Fitting an antibody to a Fis family transcriptional regulator

A tyrosine stands on one of this target's helices, with leucines, an arginine and a lysine close by, offering an aromatic ring amid greasy and positively charged neighbours. The target is a bacterial Fis family transcriptional regulator, and the binder is an antibody Fv made of a VH and a VL chain.

Target sequence: MPPLRDRREDILPLARQLLAEATIRLKRPIEGLSPRAADQLLRYKWPGNVRELENAMERAVALARVNRTDFDDLPEEVRQAVPVPSPSGHVKALEEVEKEYILAVLALNDGNQTRTAEQLEIGSATLYRKLKKFGAEAGDGEPDSS

Starting design: VH: QVQLQQSDAELVKPGASVKISCKASGYTFTDFYMHWAKQKPEQGLEWIGYIYPADGRTKYNEKFKGKATLTADKSSSTAYMQLNSLTSEDSAVYFCKRDMADHWGQGTTLTVSS VL: DIQMTQSPASLSVSVGETVTITCRASENLKDFLAWYQQKQGKSPQLLVYAADYLEDGVPSRFSGSGSGTQYSLKINSLQSEDFGSYYCQHIGGSPLTFGGGTRLEIK

Structure prediction before any mutation:
């Protein structure tokens, strides 16, 4: 069986199945994953594969405060995952991959540019100019929800 | 041609609520945090909070928790700030500003008068 | 929580003079500092980013300097259009932190 990181299309169907099984075992009326939680499951590498995903879903059901599993119910290491570039038949321009990564790290840091620049090992002027370039690009159509 | 266009000045009575809008154009609205700031006449700028339009997360200056509520509408590329239980201390110019140094809204003057 | 102290609070000067405005921070800003000019009734306009980089279109008589906890904005040979208010801002964190401002008036 290939690792989950190599069969990403299976992650959400499997997570929903494992969530439903955990809901029955724990007798909690959890109806599903929020869109934000689902997106975050796709970002993480799952080094422990299906067993790790099962444990994460069981933990999320146990901790949920509402009838839907949300981002905050996920394990910390899953919540902190950032997008990793992956050629999947759509080869992105290097600059596009850079933009997505920088914006994701900035979002992970809740907009803290100082911490973002430190983690990316770039200077303040470099980060500012990259963000300015991204913010001068015309936004054609709906933003990507990924 | 990044632009942040705010709603018109408001004159309101104490105890009312107001909702100020900030429409963004010329960039991808969901890529950047949107901040709000308050400026009373002849005084400095005070940070209110931010919203991240991509997922709606917010953070508030402690001084404005309960006073201000920040929202965003991705379909219209518009950020909103609602101010509740208005008093004369809320009379000010309010700015939206994206998470870059270079672009501010034009400001919305709020006057709370009995 | 970063505290920003801007000085002087006001300054009365003549056209042609050179002025320096100072911003001190309670901790190292790592050059995440901007300078703004604000005309009465208008929004702030960016002059300097990343401590010492001049924004495009800003006259070369403006310059930023400093590092760490102390930063300065210098205006050489003041022009009549330079009167107004000036603010420093820490742009690298949350909350965003502004200096108290400097009002620059014609003598």
């Amino acid at each position: 069986m290939p690792p989950l990181r190599d069969r990403r299309e299976d992650i959400l169907p499997l997570a929903r199945q494992l969530l439903a099984e955990a809901t029955i075992r724990l007798k909690r009326p959890i109806e599903g994953l929020s869109p934000r939680a689902a997106d975050q499951l796709l970002r993480y590498k799952w080094p422990g594969n299906v067993r790790e995903l099962e444990n994460a879903m069981e933990r999320a059901v146990a901790l949920a405060r509402v009838n839907r599993t949300d981002f905050d119910d996920l394990p910390e290491e899953v919540r902190q995952a950032v997008p990793v570039p992956s050629p999947s038949g759509h080869v992105k321009a290097l600059e596009e991959v850079e933009k997505e990564y920088i914006l994701a790290v900035l979002a992970l840091n809740d907009g803290n540019q100082t911490r973002t620049a430190e983690q990316l090992e770039i200077g303040s002027a470099t980060l500012y100019r990259k963000l300015k370039k991204f913010g001068a690009e015309a936004g054609d159509g709906e933003p990507d929800s990924s | 041609q990044v632009q942040l266009q705010q709603s018109d000045a408001e004159l309101v009575k104490p105890g009312a609520s107001v909702k100020i809008s900030c429409k963004a154009s010329g960039y991808t609205f969901t890529d950047f945090y949107m901040h709000w700031a308050k400026q009373k006449p002849e005084q400095g700028l005070e940070w209110i909070g931010y919203i991240y339009p991509a997922d709606g997360r917010t953070k508030y200056n402690e001084k404005f928790k309960g006073k201000a509520t920040l929202t965003a509408d991705k379909s219209s590329s518009t950020a909103y700030m609602q101010l509740n239980s208005l008093t004369s201390e809320d009379s000010a110019v309010y700015f939206c500003k994206r998470d870059m140094a270079d672009h501010w809204g034009q400001g919305t003057t709020l006057t709370v008068s009995s | 929580d970063i505290q920003m102290t801007q000085s002087p609070a006001s300054l009365s000067v003549s056209v042609g003079e050179t002025v320096t405005i100072t911003c001190r921070a309670s901790e190292n800003l790592k050059d995440f500092l901007a300078w703004y000019q604000q005309k009465q009734g208008k929004s702030p306009q960016l002059l300097v980013y990343a401590a010492d980089y001049l924004e495009d279109g800003v006259p070369s008589r403006f310059s930023g300097s400093g590092s760490g906890t102390q930063y300065s904005l210098k205006i050489n040979s003041l022009q009549s259009e330079d009167f107004g208010s000036y603010y420093c801002q820490h742009i690298g964190g949350s909350p965003l932190t502004f200096g108290g401002g400097t009002r620059l008036e014609i003598k």

All structures and binding outcomes here are computed estimates, and none has been measured. Numbering runs sequentially along each chain rather than following an antibody scheme. Binder residues carry a VH or VL label, and all others belong to the target.

At the start, both chains meet the tyrosine, Tyr128, through VH Met100, VH Ala101 and VL Tyr49. VH also reaches the loop around Asp110, while VL covers Gln113 and Thr114. Each mutant is built on the working design, the best so far, and compared with it.

1. What VH F32V does to predicted binding is reduce it sharply. In CDR-H1, VH Phe32 lies against Leu131, Phe134 and Gly135. Valine is also hydrophobic, but probably too short to cover the patch that the ring spans. The mutant has no reliable modelled pose, so its contacts are unknown, and the starting design stays.

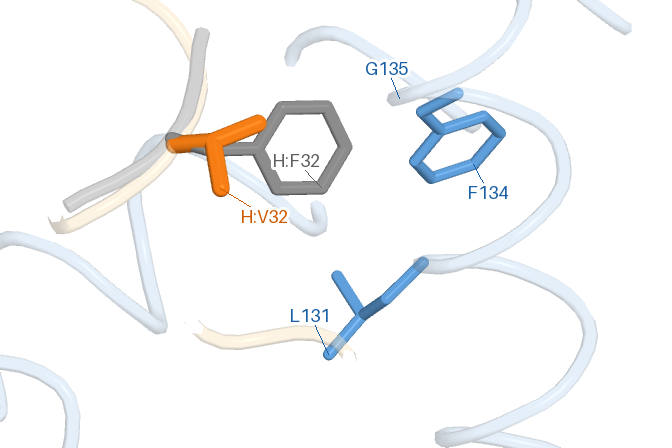
VH F32V beside target Leu131, Phe134 and Gly135, with the old side chain gray, the new one orange and target residues blue. These views use one predicted model apiece and draw its polar contacts as dashes; the text goes by what most predictions agree on, which may be fewer bonds.

2. It would seem that VL P95E leaves predicted affinity higher. Neither proline nor glutamate makes steady target contact at this CDR-L3 position. Next door, however, VL Ser94 gains hydrogen bonds to the backbone of Asn109 and Asp110, while VL Tyr49 loses its packing on Arg129. Removing proline's rigid ring may let the loop settle closer to the target. The mutation joins the working design.

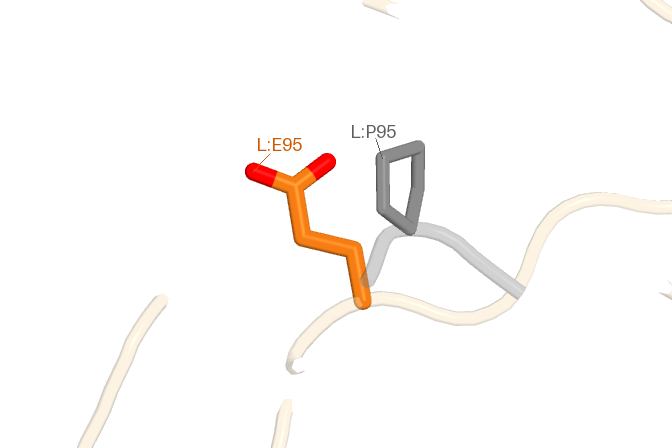
VL P95E, with no target residue near enough to draw.

3. Per the model, VH D31F with VL K30N and VL F32N probably lowers affinity a great deal. Beforehand, VH Asp31 forms a salt bridge with Lys99 and touches Leu103, and VL Lys30 pairs with Glu118. VL Phe32 rests on Gln113, Thr114, Ala117, Ser124 and Leu127. The mutant, which finds no dependable pose, gives up complementary charges and a broad aromatic surface together, so no single mutation can be blamed. All are dropped.

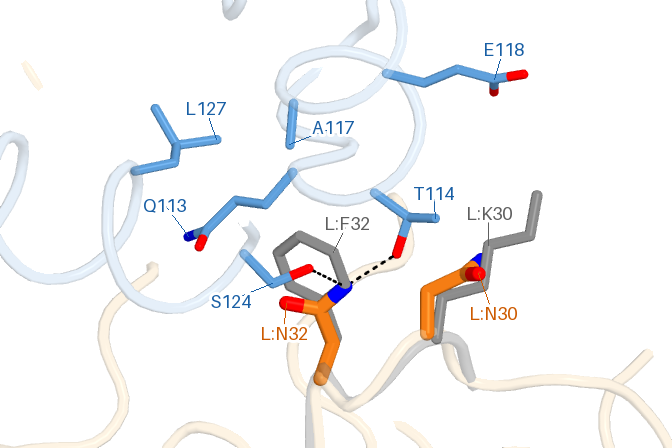
VL F32N and K30N near target Gln113, Thr114, Ala117, Glu118, Ser124 and Leu127.

4. One would expect the mutant combining VH T28Q, VH R98Y and VL G92R to bind far more weakly than the working design. VH Thr28 only grazes the target, but VH Arg98 packs against Gly135 and hydrogen-bonds to its backbone. VL Gly92 bonds backbone to backbone with Gln113 and Thr114. Tyrosine may not reproduce the arginine's bond, and arginine may crowd the glycine's site. With no trustworthy pose, these remain guesses, and the set is discarded.

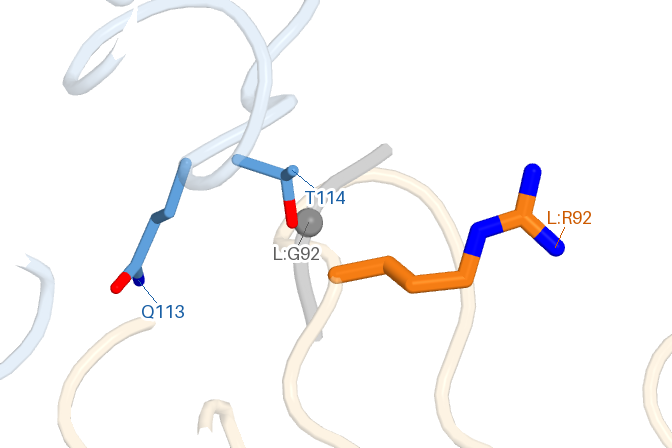
VL G92R beside target Gln113 and Thr114.

5. VH D99N appears highly beneficial to predicted binding. In the working design, this CDR-H3 aspartate merely brushes Leu106, Gly111 and Gln113, and the asparagine brushes only Gln113. VL Tyr49 regains Arg129 as VL Tyr53 loses it, and VH Tyr33 loses a hydrogen bond to the Ala107 backbone. These shifts do not explain so large a gain. Perhaps a neutral amide is easier to shield from water than a carboxylate with no charged target partner. The mutation is kept.

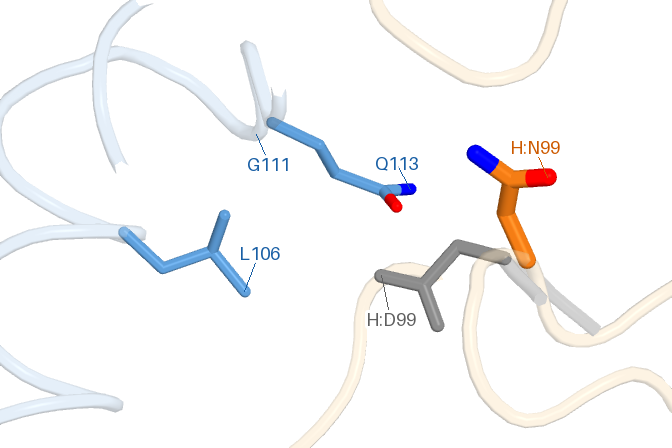
VH D99N with target Leu106, Gly111 and Gln113.

6. Once VL E55Q is introduced, the antibody becomes a weaker binder in the model. VL Glu55, in CDR-L2, hydrogen-bonds to Tyr128 and forms a salt bridge with Lys132, whereas glutamine scarcely reaches either. VL Leu46 also comes off Tyr128, and VL Tyr49 off Ala125. This acid has a positive partner, which likely makes its charge worth having. The glutamate stays.

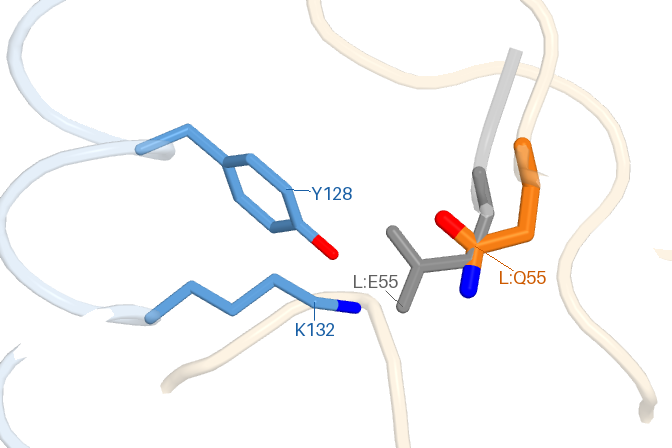
VL E55Q with target Tyr128 and Lys132.

7. What VL L96W does to computed binding is essentially nothing. Neither side chain holds a steady contact with the target from this CDR-L3 position, which may be why the extra bulk is tolerated. VL Leu46 loses its packing on Tyr128 at no evident cost. The working design is unchanged.

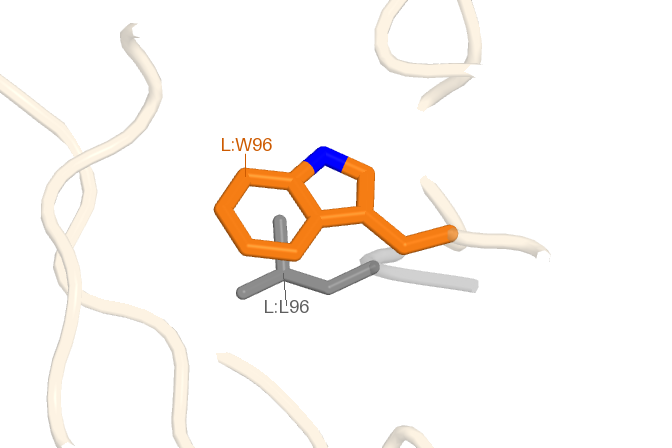
VL L96W, with no target residue close enough to show.

8. It would seem that VL Y53I leaves modelled affinity about where it was. The CDR-L2 tyrosine sits against Ala125, while isoleucine only skims Ala125 and Arg129. VL Leu46 slips off Tyr128, and VL Tyr49 off Ala125 and Arg129, suggesting that this patch has some slack. The mutation is not adopted.

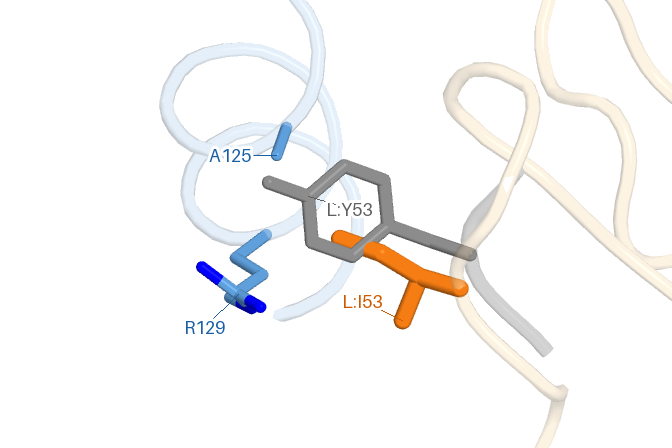
VL Y53I near target Ala125 and Arg129.

9. Per the model, VL G92A probably lowers affinity severely. Alanine keeps the backbone-to-backbone bonds with Gln113 and Thr114 and adds packing on both, but a further hydrogen bond from the glycine's backbone to Thr114 disappears. VL Tyr53 picks up Arg129, and VL Tyr49 leaves Ala125. Even a methyl group may disturb so close an approach, or the loop may need a conformation that suits glycine. Glycine stays.

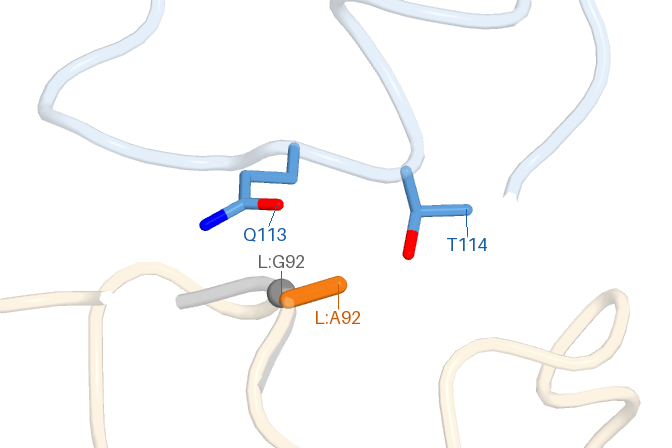
VL G92A against target Gln113 and Thr114.

10. One would expect the VH G26H mutant to bind about as tightly as the working design. Both glycine and histidine make only glancing contact around Gly135, Ala136 and Glu137, so this edge of CDR-H1 seems to have room to spare. VL Tyr53 gains Arg129 and VL Leu46 loses Tyr128. The mutation is set aside.

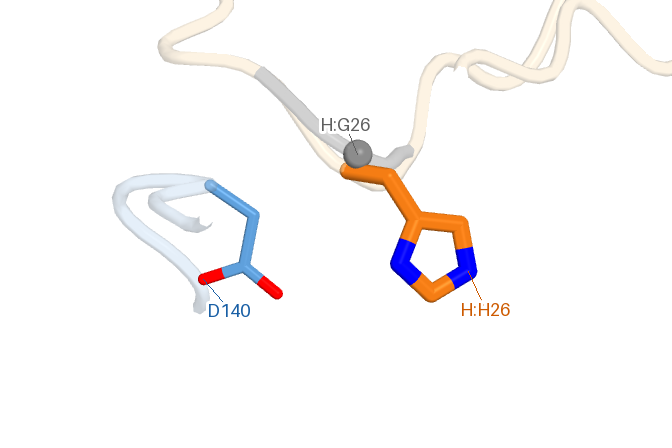
VH G26H near target Asp140.

11. The combination of VH M100V, VL Y53H and VL L96W appears beneficial to predicted binding. VH Met100 packs on Tyr128 and Leu131; valine keeps both and adds Lys132, while neighbouring VH Ala101 gains Tyr128. VL His53 lies on Ala125 as the tyrosine did, and VL Trp96 still has no steady target contact. A compact valine may seat CDR-H3 more snugly on the helix, but although VL L96W was neutral alone, neither of the other mutations is isolated. All three enter the working design.

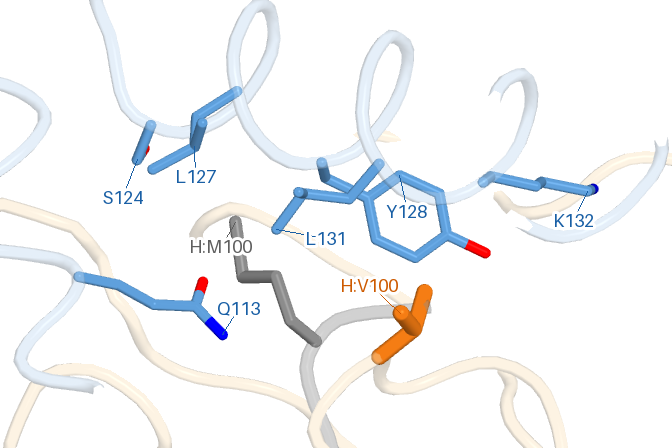
VH M100V among target Gln113, Ser124, Leu127, Tyr128, Leu131 and Lys132.

12. Once VH D55N is introduced, the antibody is predicted to bind neither more tightly nor more weakly. This CDR-H2 position has no lasting target contact with either side chain, though VH Arg57 loses its hydrogen bond to the Ala107 backbone. Removing a charge seems to matter little this far out, and the aspartate remains.

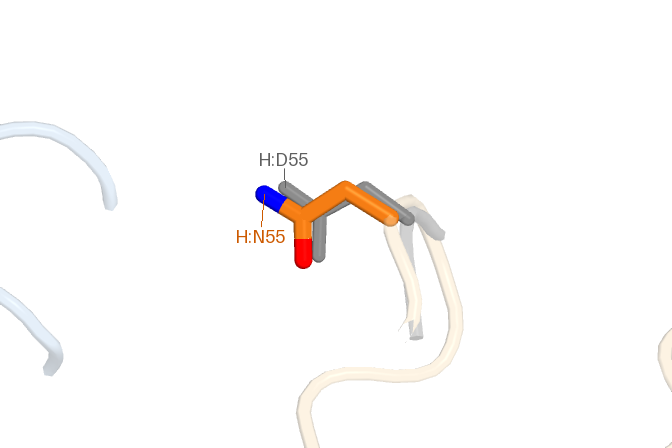
VH D55N, with no target residue in drawing range.

13. What VH D31W, VH Y50K and VL I91G together do to predicted binding is reduce it greatly. VH Trp31 packs on Lys99 and Leu103 but cannot form the aspartate's salt bridge. VH Lys50 bonds to the backbone of Asp110, which the tyrosine hardly touched, and VL position 91 only grazes Gln113 either way. Other contacts appear, including a bond from VH Asn99 to the Gly111 backbone. However, VH Tyr33 loses its bond to that backbone, VH Phe32 leaves Leu131, and VH Tyr27 leaves Gly135. The new contacts apparently fail to repay these losses, though the blame cannot be divided. None of the mutations is kept.

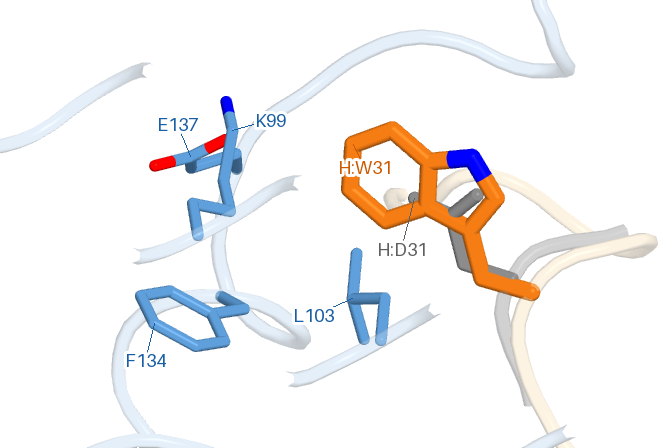
VH D31W with target Lys99, Leu103, Phe134 and Glu137.

14. It would seem that VH T28L leaves computed affinity much as it was. In the working design, this CDR-H1 threonine has no steady target contact, and leucine just brushes Gly139 and Asp140. These offer little hydrophobic surface for a leucine to use. The threonine stays.

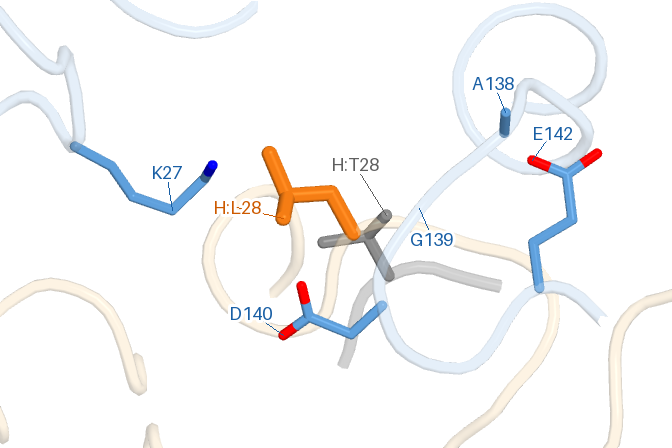
VH T28L near target Lys27, Ala138, Gly139, Asp140 and Glu142.

15. Per the model, VL G92N probably lowers affinity. Asparagine retains the backbone-to-backbone bond with Gln113 and offers a hydrogen bond to Thr114, but the glycine's backbone bonds to Thr114 are gone. As with alanine, adding a side chain seems to upset the close backbone fit. Glycine is retained.

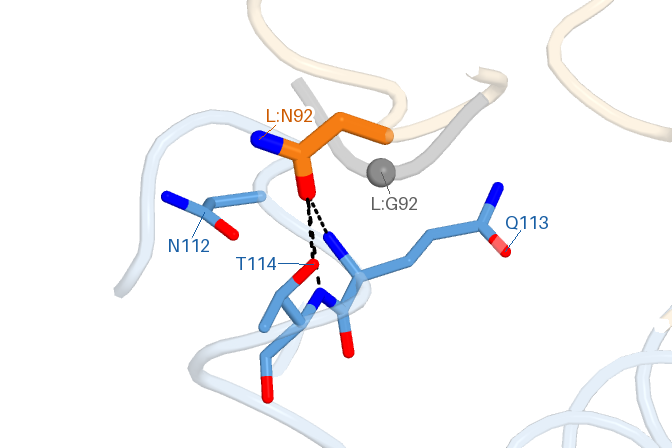
VL G92N with target Asn112, Gln113 and Thr114.

The best design overall is the one from mutant 11, carrying VH D99N and M100V with VL Y53H, P95E and L96W. It is predicted to bind far better than the starting design, and its interface is modelled with confidence.

Final design: VH: QVQLQQSDAELVKPGASVKISCKASGYTFTDFYMHWAKQKPEQGLEWIGYIYPADGRTKYNEKFKGKATLTADKSSSTAYMQLNSLTSEDSAVYFCKRNVADHWGQGTTLTVSS VL: DIQMTQSPASLSVSVGETVTITCRASENLKDFLAWYQQKQGKSPQLLVYAADHLEDGVPSRFSGSGSGTQYSLKINSLQSEDFGSYYCQHIGGSEWTFGGGTRLEIK

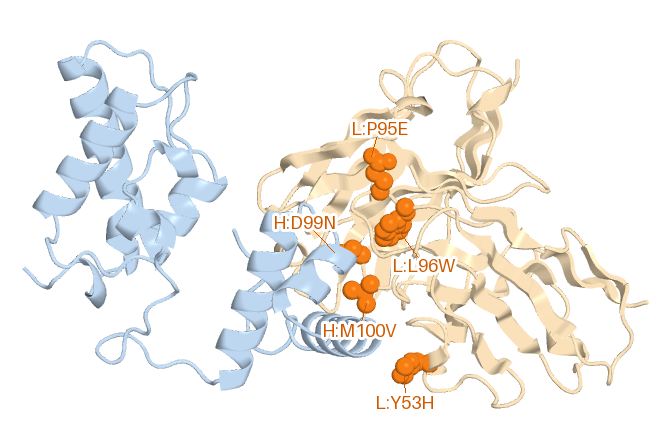
The whole final complex, with the target pale blue, the binder pale orange and side chains that differ from the start as orange spheres.

For this target, the predictions favor an aromatic ring at VH 32 over Leu131 and Phe134, an acid at VL 55 for Tyr128 and Lys132, and glycine at VL 92 against Gln113 and Thr114. They prefer asparagine to aspartate at VH 99 and glutamate to proline at VL 95. A compact hydrophobic residue at VH 100 appears to suit Tyr128, although that evidence comes from a combined mutant.

VH Asp31, VH Arg98, VL Lys30 and VL Phe32 also carry the modelled interface and look worth keeping, but were changed only in groups. Single mutations at VH 26, 28 and 55 and VL 53 and 96 make little predicted difference. The changes to avoid are shrinking the VH 32 ring, neutralizing the acid that faces Lys132, and adding a side chain at VL 92, even one that makes new contacts.